# A minibinder on the sheet edge of ribosomal protein L11 methyltransferase

The binder covers an exposed β-strand edge, and the sheet face beside it, on the 50S ribosomal protein L11 methyltransferase from Muribaculaceae. The edge offers backbone hydrogen bonds, while the face mixes hydrophobic and polar side chains.

The target sequence, possibly one domain of the protein: VSQLAGVSAADVFVANINRNIITADLPAYADTLSPGASVILSGFYEEDIPVIMKAAETLGLEYADHTVLDRWASLHLKNQI

The starting 81-residue minibinder: QLSRNRPLRIRFVTDAEGVVVALIFDRAREILSMSFDQFADRVIRDYAAQTGRSYAEAERLLSEQLRRLDWRMLLSVLRQQ

The two are predicted to dock like this:
């Protein structure tokens, strides 16, 4: 994991990684986000969304939208902190 | 309005081997003016410059993220901002 240093300035964060990596690393990613920034996650299945959302909500990331193609999901979250 | 027409800044999250696992965009609105090919070229060039790697090596380390990136969702998210 690279260092995510500096002021929270990110407008959009994009990651195409699996559920387990997302839940482990999401806190560090969230620390880089500006208020209102978007997070776009993919690399997991539709059934993984509830687990990802549970982790995301504790970090102030709220569900905005998702898409599914052949059970493969993309999830849009908004930073509300 | 647009006092923040700042150049797009791209930051990278990597694993221990330098494979890119996430992209972080600061001031991301500029992306709306790009084709996907222009976007991919810019991401590769930025990673190469930031790490001292060749274009070809940077492209290899970014290939998974660029292949799997949900371009339509990214554009849609940026249009909402």
């Amino acid at each position: 994991v690279s260092q995510l240093a500096g002021v929270s300035a990110a407008d959009v964060f994009v990651a195409n990684i699996n559920r387990n990596i997302i839940t482990a690393d999401l806190p560090a990613y969230a620390d880089t986000l500006s208020p209102g920034a978007s997070v776009i996650l993919s690399g997991f299945y539709e059934e993984d969304i509830p687990v990802i959302m549970k982790a995301a909500e504790t970090l102030g990331l709220e569900y905005a939208d998702h898409t599914v193609l052949d059970r493969w999901a993309s999830l849009h979250l908004k930073n509300q902190i | 309005q647009l006092s923040r027409n700042r150049p797009l800044r791209i930051r990278f999250v990597t694993d221990a081997e330098g494979v890119v696992v996430a992209l972080i965009f600061d001031r991301a609105r500029e992306i709306l003016s790009m084709s996907f090919d222009q976007f991919a070229d810019r991401v590769i060039r930025d990673y190469a410059a930031q790490t001292g790697r060749s274009y070809a090596e940077a492209e290899r380390l970014l290939s998974e993220q660029l292949r799997r990136l949900d371009w339509r969702m990214l554009l849609s998210v940026l249009r909402q901002q």

The binder's second strand pairs with target Asp11, Val12 and Val14. Its third helix reaches target Asn16, and its fourth lies across target Ile40 and His76. All structures here are predicted, and every change in binding is computed from them rather than measured. Each variant is built on the best design so far, the reference, and compared with it. Residues belong to the binder unless marked as the target's.

## The helices and the paired strand

The first variant changes Gln65 to Asp and Val77 to Tyr. Gln65 hydrogen-bonds to the backbone of target Asn16, and Val77 rests on target Ile40 and His76. Predicted affinity is lower. Asp65 hardly reaches the target, and although Tyr77 adds target Asp65, Met73 loses target Ile40 and His76. The lost bond or crowding by the ring could be responsible.

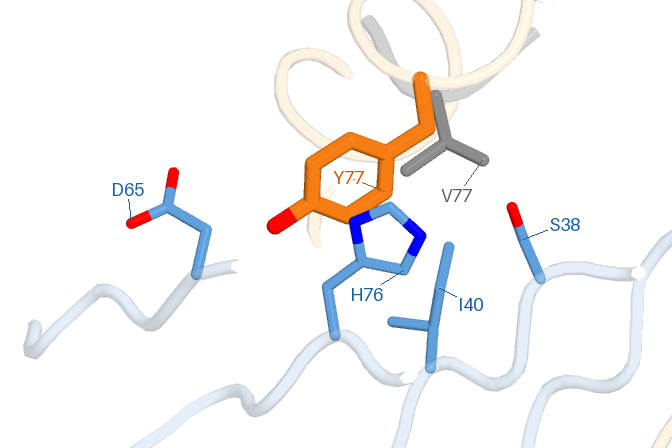
Val77 to Tyr, with the old side chain gray, the new one orange, and target Ser38, Ile40, Asp65 and His76 blue. Dashes in these pictures mark polar contacts in a single prediction; a bond that most other predictions lack is treated as absent in the text.

Next come Ala28 to Gly and Leu74 to Ile. Ala28 sits on target Val12 and bonds through its backbone to target Asp11; Leu74 touches target Ile40. This is a far poorer predicted binder, and it cannot be placed reliably. Both new residues favor helices less, which may unsettle the fold.

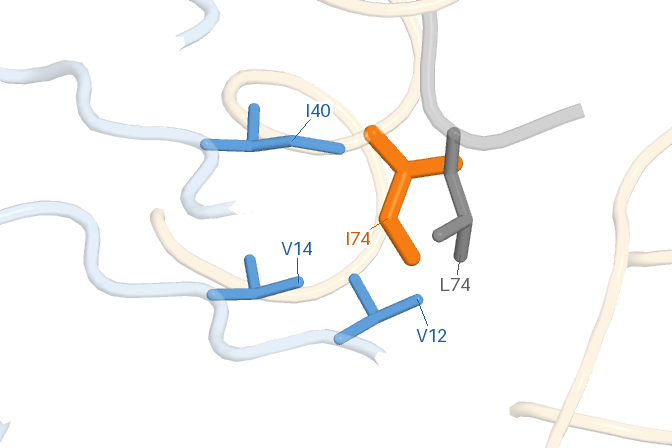
Leu74 to Ile, laid onto the reference pose beside target Val12, Val14 and Ile40.

Ala22 to Thr alters a methyl lying against target Phe13 and Ala15, while Arg68 to Ser shortens a side chain on target Asn16 and Trp72. Predicted affinity is about unchanged, and the reference stays. Ser68 hydrogen-bonds to target Asn16, but the binder shifts: the second strand loses backbone bonds, and Arg9 pairs with target Asp11. The new contacts may offset those lost.

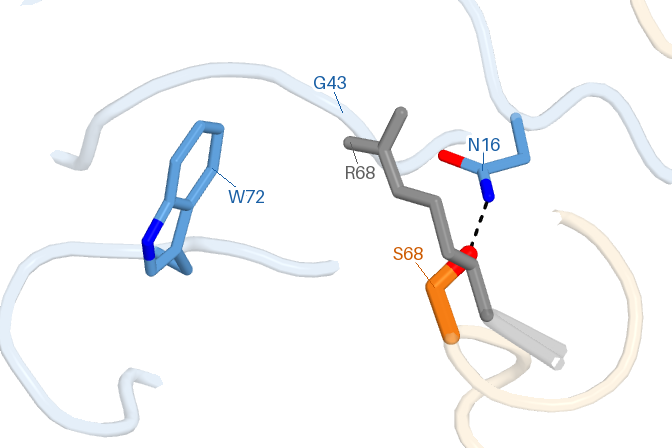
Arg68 to Ser, with target Asn16, Gly43 and Trp72.

Another variant takes Phe25 to Leu and Arg68 to Tyr. Phe25 covers target Val12 and Val14 from the paired strand, and Arg68 again starts on target Asn16 and Trp72. The pair is predicted to improve binding and becomes the reference. Leu25 keeps target Val12, while Tyr68 lies on target Asn16 and bonds through its backbone to target Ser42. Glu64 gains a backbone bond to target Asn16. Better seating of the third helix may outweigh the bonds lost at target Asp11, though neither edit is tested alone.

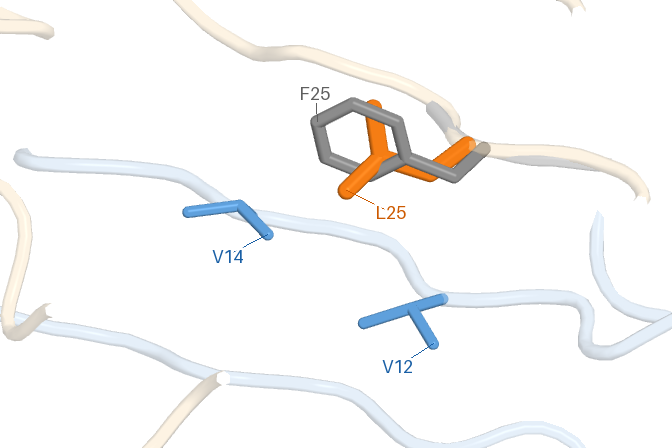
Phe25 to Leu, with target Val12 and Val14.

## The rim of the site

Val21 to Ser and Leu78 to Phe alter two marginal contacts: Val21 grazes target Ile17 and Tyr29, among others, and Leu78 grazes target Val12. The variant is expected to be a weaker binder. Phe78 now rests on target Val12, so the contacts do not explain the drop. Serine may support the strand less well than valine.

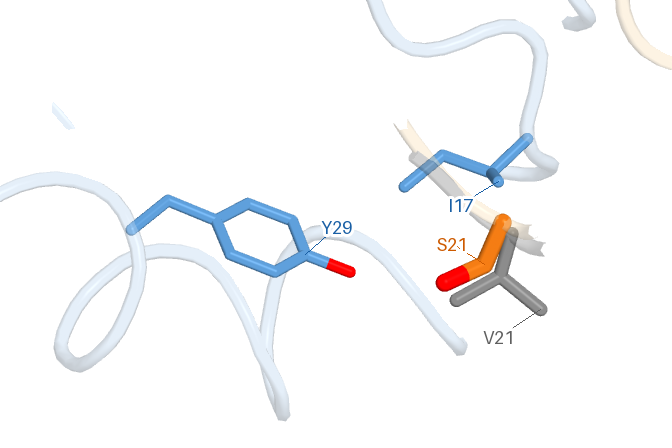
Val21 to Ser, with target Ile17 and Tyr29.

Glu64 to Leu and Tyr68 to Asn change the helix residues whose backbones bond to target Asn16 and Ser42, respectively. Predicted binding holds level, and neither edit is kept. Both bonds disappear, but Leu25 and Arg27 regain theirs to target Asp11, perhaps in compensation.

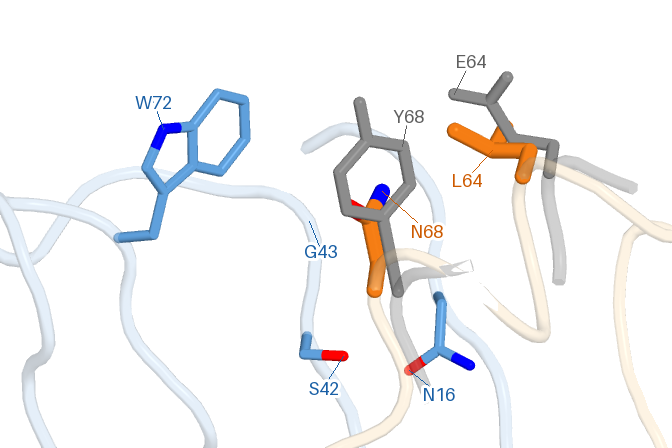
Tyr68 to Asn and Glu64 to Leu, with target Asn16, Ser42, Gly43 and Trp72.

## The strand's center and the neighboring loop

Leu23 to Gly comes with Asp70 to Phe. Leu23 pairs with the backbone of target Val14, and Asp70 hydrogen-bonds to target Thr67 and Ser74. Predicted affinity is far lower, and no dependable pose emerges. Glycine may loosen the strand, and a phenyl ring cannot replace the aspartate's hydrogen bonds.

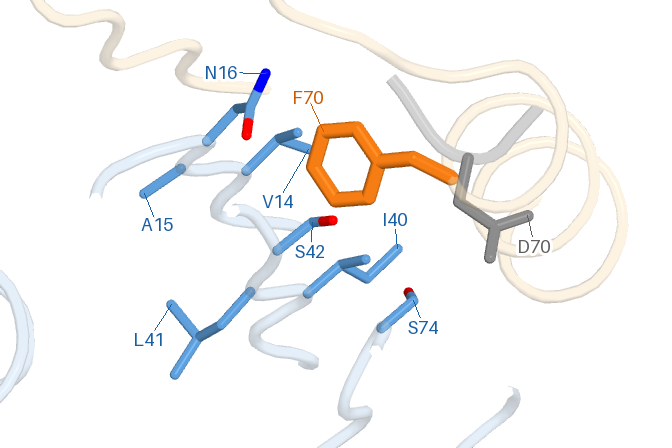
Asp70 to Phe, with target Val14, Asn16, Ile40, Ser42 and Ser74.

The next variant changes Ala22 to Pro, against target Phe13 and Ala15, and Tyr68 to Arg, against target Asn16 and Ser42. It is a poorer predicted binder. Arg68 only brushes the target, and the binder moves, again trading second-strand pairing for a bond between Arg9 and target Asp11. Threonine at 22 accompanies a similar shift, suggesting little room there.

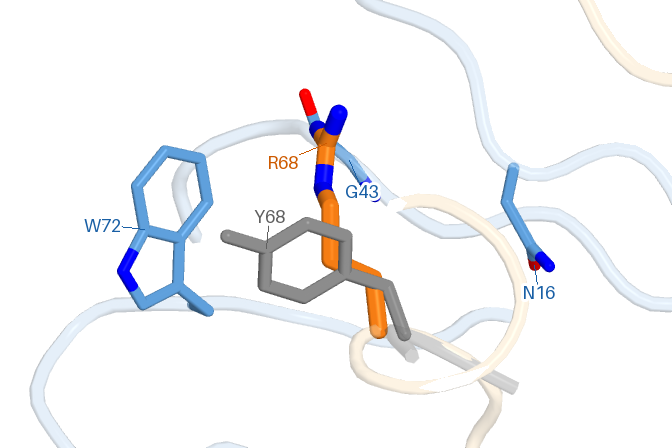
Tyr68 to Arg, with target Asn16, Gly43 and Trp72.

Val21 to Phe, Ala28 to Glu and Leu69 to Tyr arrive together. Val21 lightly touches the region around target Ile17, Ala28 skims target Ala10, and Leu69 lies on target Val14. The set is predicted to impair binding severely. With no reliable pose, the cause is conjecture: the rings may crowd the interface, or the glutamate may repel target Asp11.

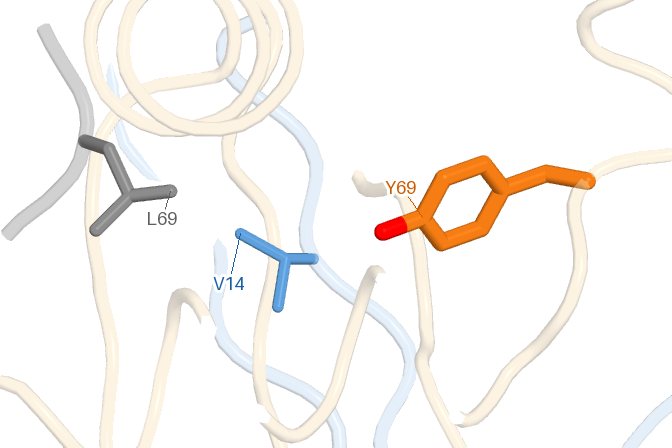
Leu69 to Tyr, laid onto the reference pose beside target Val14.

Leu23 to Asn, Ala28 to Val and Leu78 to Tyr alter the backbone partner of target Val14 and two light contacts with target Ala10 and Val12. A much weaker binder is expected, and its placement is uncertain. Asparagine, like glycine, is a poor strand former, although the other edits could contribute.

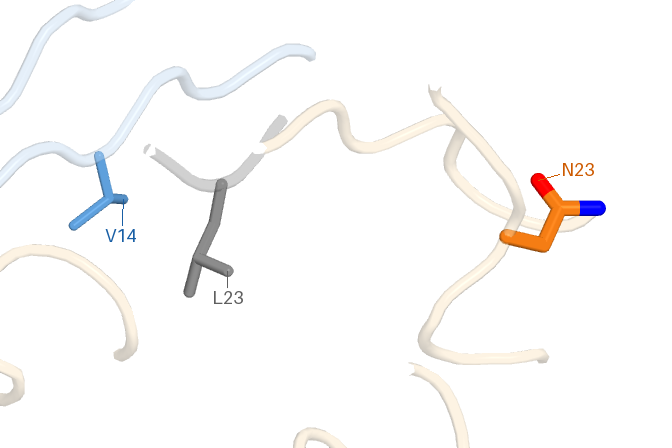
Leu23 to Asn, laid onto the reference pose beside target Val14.

## The sheet face and the strand's ends

Asn5 to His changes a loop residue with no lasting target contact, and Val77 to Ala trims the side chain on target Ile40 and His76. Predicted affinity is higher, so both edits enter the reference. His5 stays uninvolved, and Ala77 retains only target His76. The backbones of Leu25, Arg27 and Ala28 recover their bonds to target Asp11, and Asp26 no longer sits close to that like charge. The smaller side chain plausibly lets the binder settle onto the edge.

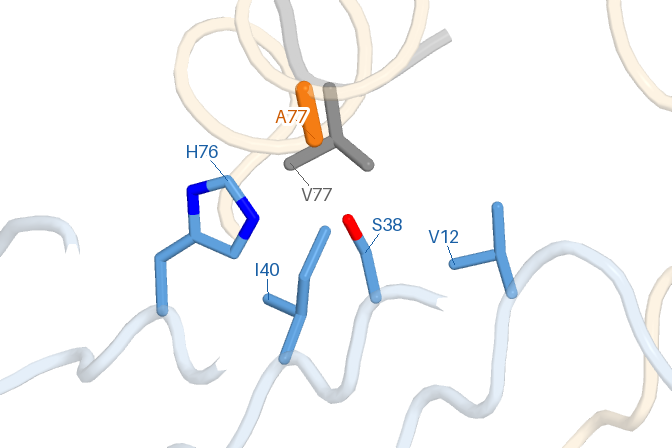
Val77 to Ala, with target Val12, Ser38, Ile40 and His76.

Then come Asp26 to Glu, Thr51 to Ser and Gln65 to Phe. Asp26 skims target Ala9 through Asp11, Thr51 has no stable contact, and Gln65 bonds to the backbone of target Asn16. Predicted affinity scarcely moves, leaving the reference in place. Glu26 meets target Ala9, Phe65 covers target Val14 and Ala15, and Val21 pairs with target Asn16. Leu69 loses target Val14, however, which may cancel the gains.

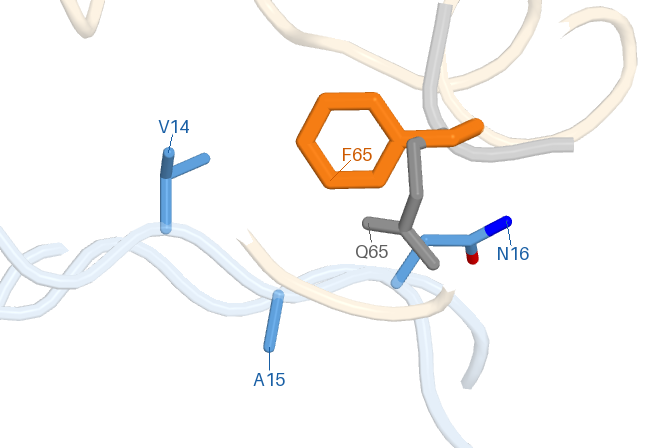
Gln65 to Phe, with target Val14, Ala15 and Asn16.

Ala22 to Pro and Ala77 to Val enlarge two alanines, one on target Phe13 and Ala15, the other on target His76. The result is a far poorer predicted binder. Val77 regains target Ile40, but the pose shifts and second-strand bonds break, despite a new salt bridge from Arg6 to target Asp11. Proline probably distorts the strand, and restoring valine may add to the cost.

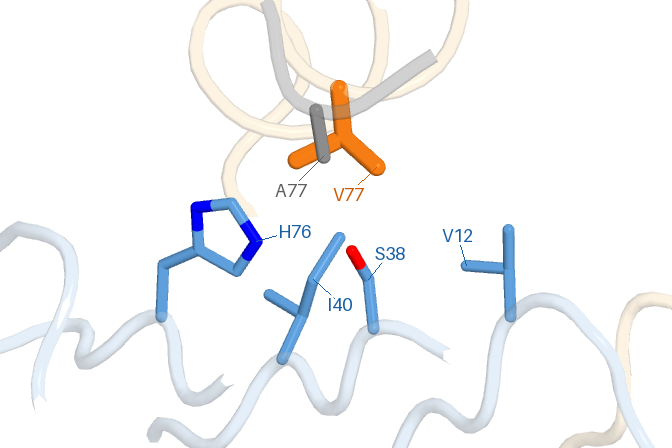
Ala77 to Val, with target Val12, Ser38, Ile40 and His76.

Val13 to Lys, Asp26 to Thr and Asp70 to Glu affect, respectively, contacts with target Leu4, the target loop around Ala9, and target Thr67 and Ser74. The variant is expected to bind about as well and is set aside. Lys13 reaches target Phe13 and Tyr29, and Thr26 bonds to the backbone of target Ala9. Glu70 touches target Ser74 without the former hydrogen bonds, so gains and losses may balance.

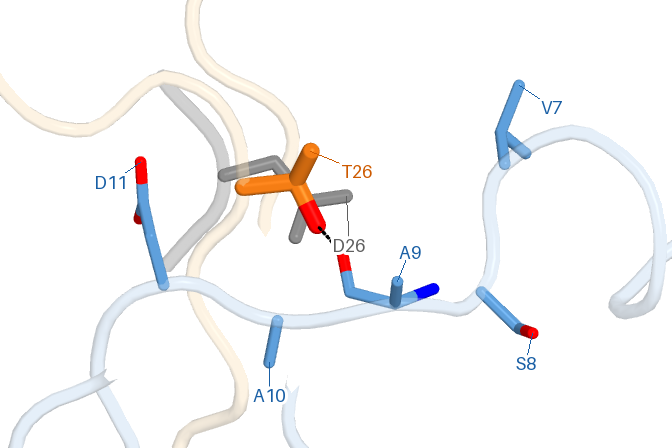
Asp26 to Thr, with target Val7 through Asp11.

Leu23 to Asn now accompanies Gln81 to Val. Leu23 pairs with target Val14, and Gln81 bonds to the backbone of target Asp11. Predicted affinity is much lower. Neither new residue holds a contact, and the binder shifts, pulling Ala22 and Ile24 off target Phe13. This again suggests that the strand depends on Leu23, though losing the glutamine's bond may also matter.

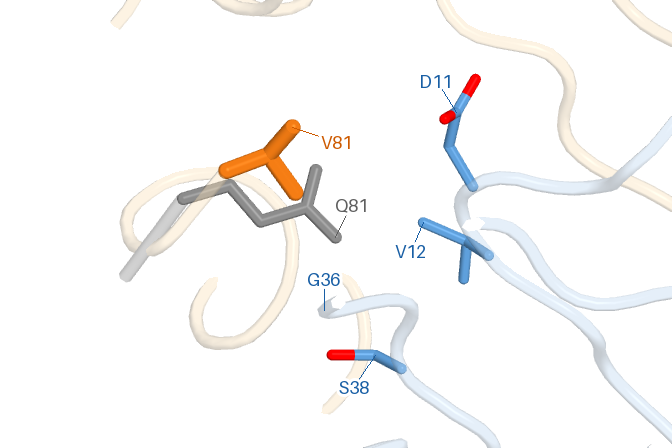
Gln81 to Val, with target Asp11, Val12, Gly36 and Ser38.

## The patch around target Val14 and Asn16

Glu64 to Asp, Gln65 to Phe and Leu69 to Ile cluster here. Glu64 grazes target Asn16, Gln65 bonds to that residue's backbone, and Leu69 rests on target Val14. This is a better predicted binder and the new reference. Asp64 remains peripheral, while Phe65, Ile69 and Leu23 gather on target Val14, and Val21 extends the pairing to target Asn16. Ile69 keeps the contact that Leu69 loses in the earlier Phe65 variant, which may explain the difference, although other edits differ too.

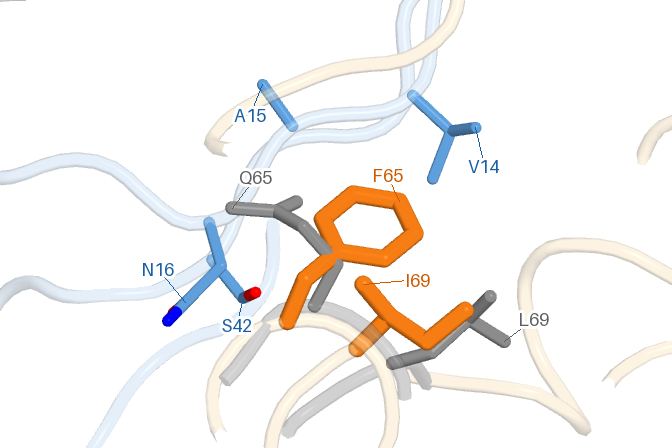
Gln65 to Phe and Leu69 to Ile, with target Val14, Ala15, Asn16 and Ser42.

Val21 to Thr, Ala22 to Gly and Tyr68 to Leu follow. Val21 meets target Asn16 and Ile17, Ala22 sits on target Phe13 and Ala15, and the Tyr68 backbone bonds to target Ser42. Together they are predicted to impair binding greatly. Thr21 and Leu68 preserve those contacts, but Gly22 makes only glancing ones, and Leu23 and Phe65 stop packing against target Val14. Removing the alanine methyl may loosen the whole cluster, though no variant isolates it.

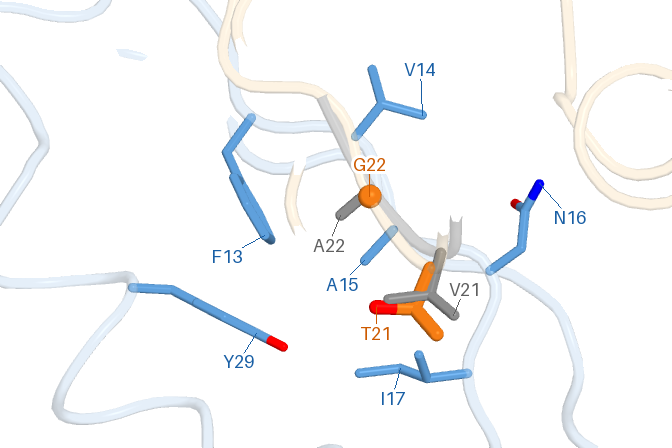
Val21 to Thr and Ala22 to Gly, with target Phe13 through Ile17 and Tyr29.

## The whole interface

The best design carries Asn5 to His, Phe25 to Leu, Glu64 to Asp, Gln65 to Phe, Arg68 to Tyr, Leu69 to Ile and Val77 to Ala. Its predicted affinity is far higher than the starting design's, and its interface is modelled with confidence.

Its sequence: QLSRHRPLRIRFVTDAEGVVVALILDRAREILSMSFDQFADRVIRDYAAQTGRSYAEAERLLSDFLRYIDWRMLLSALRQQ

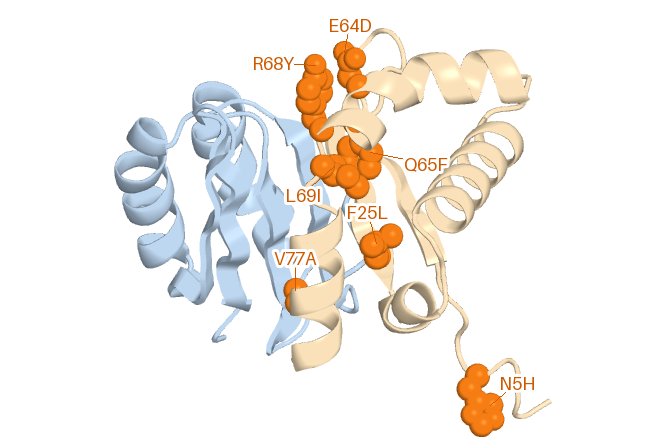
The final complex, with the target pale blue, the binder pale orange, and side chains that differ from the start as orange spheres.

The predictions favor a binder that extends the target's sheet, with residues 21, 23 and 25 pairing along the edge from target Asn16 to Asp11, and the backbones of 27 and 28 also holding that aspartate. Along the strand they favor valine at 21, alanine at 22 against target Phe13, and leucine at 23 and 25.

Over the sheet face, they favor a hydrophobic cluster on target Val14, with Phe65 and Ile69 together. Asp70 supplies hydrogen bonds to target Thr67 and Ser74, Met73 spreads across target Ile40 and its neighbors, and a small residue at 77 meets target His76. Positions 26, 64 and 68 appear more tolerant.

Because edits always come in groups, the cautions are inferences. The predictions argue against glycine or proline at 22, glycine or asparagine at 23, replacing Ala28, and aromatic bulk at 77 or 78.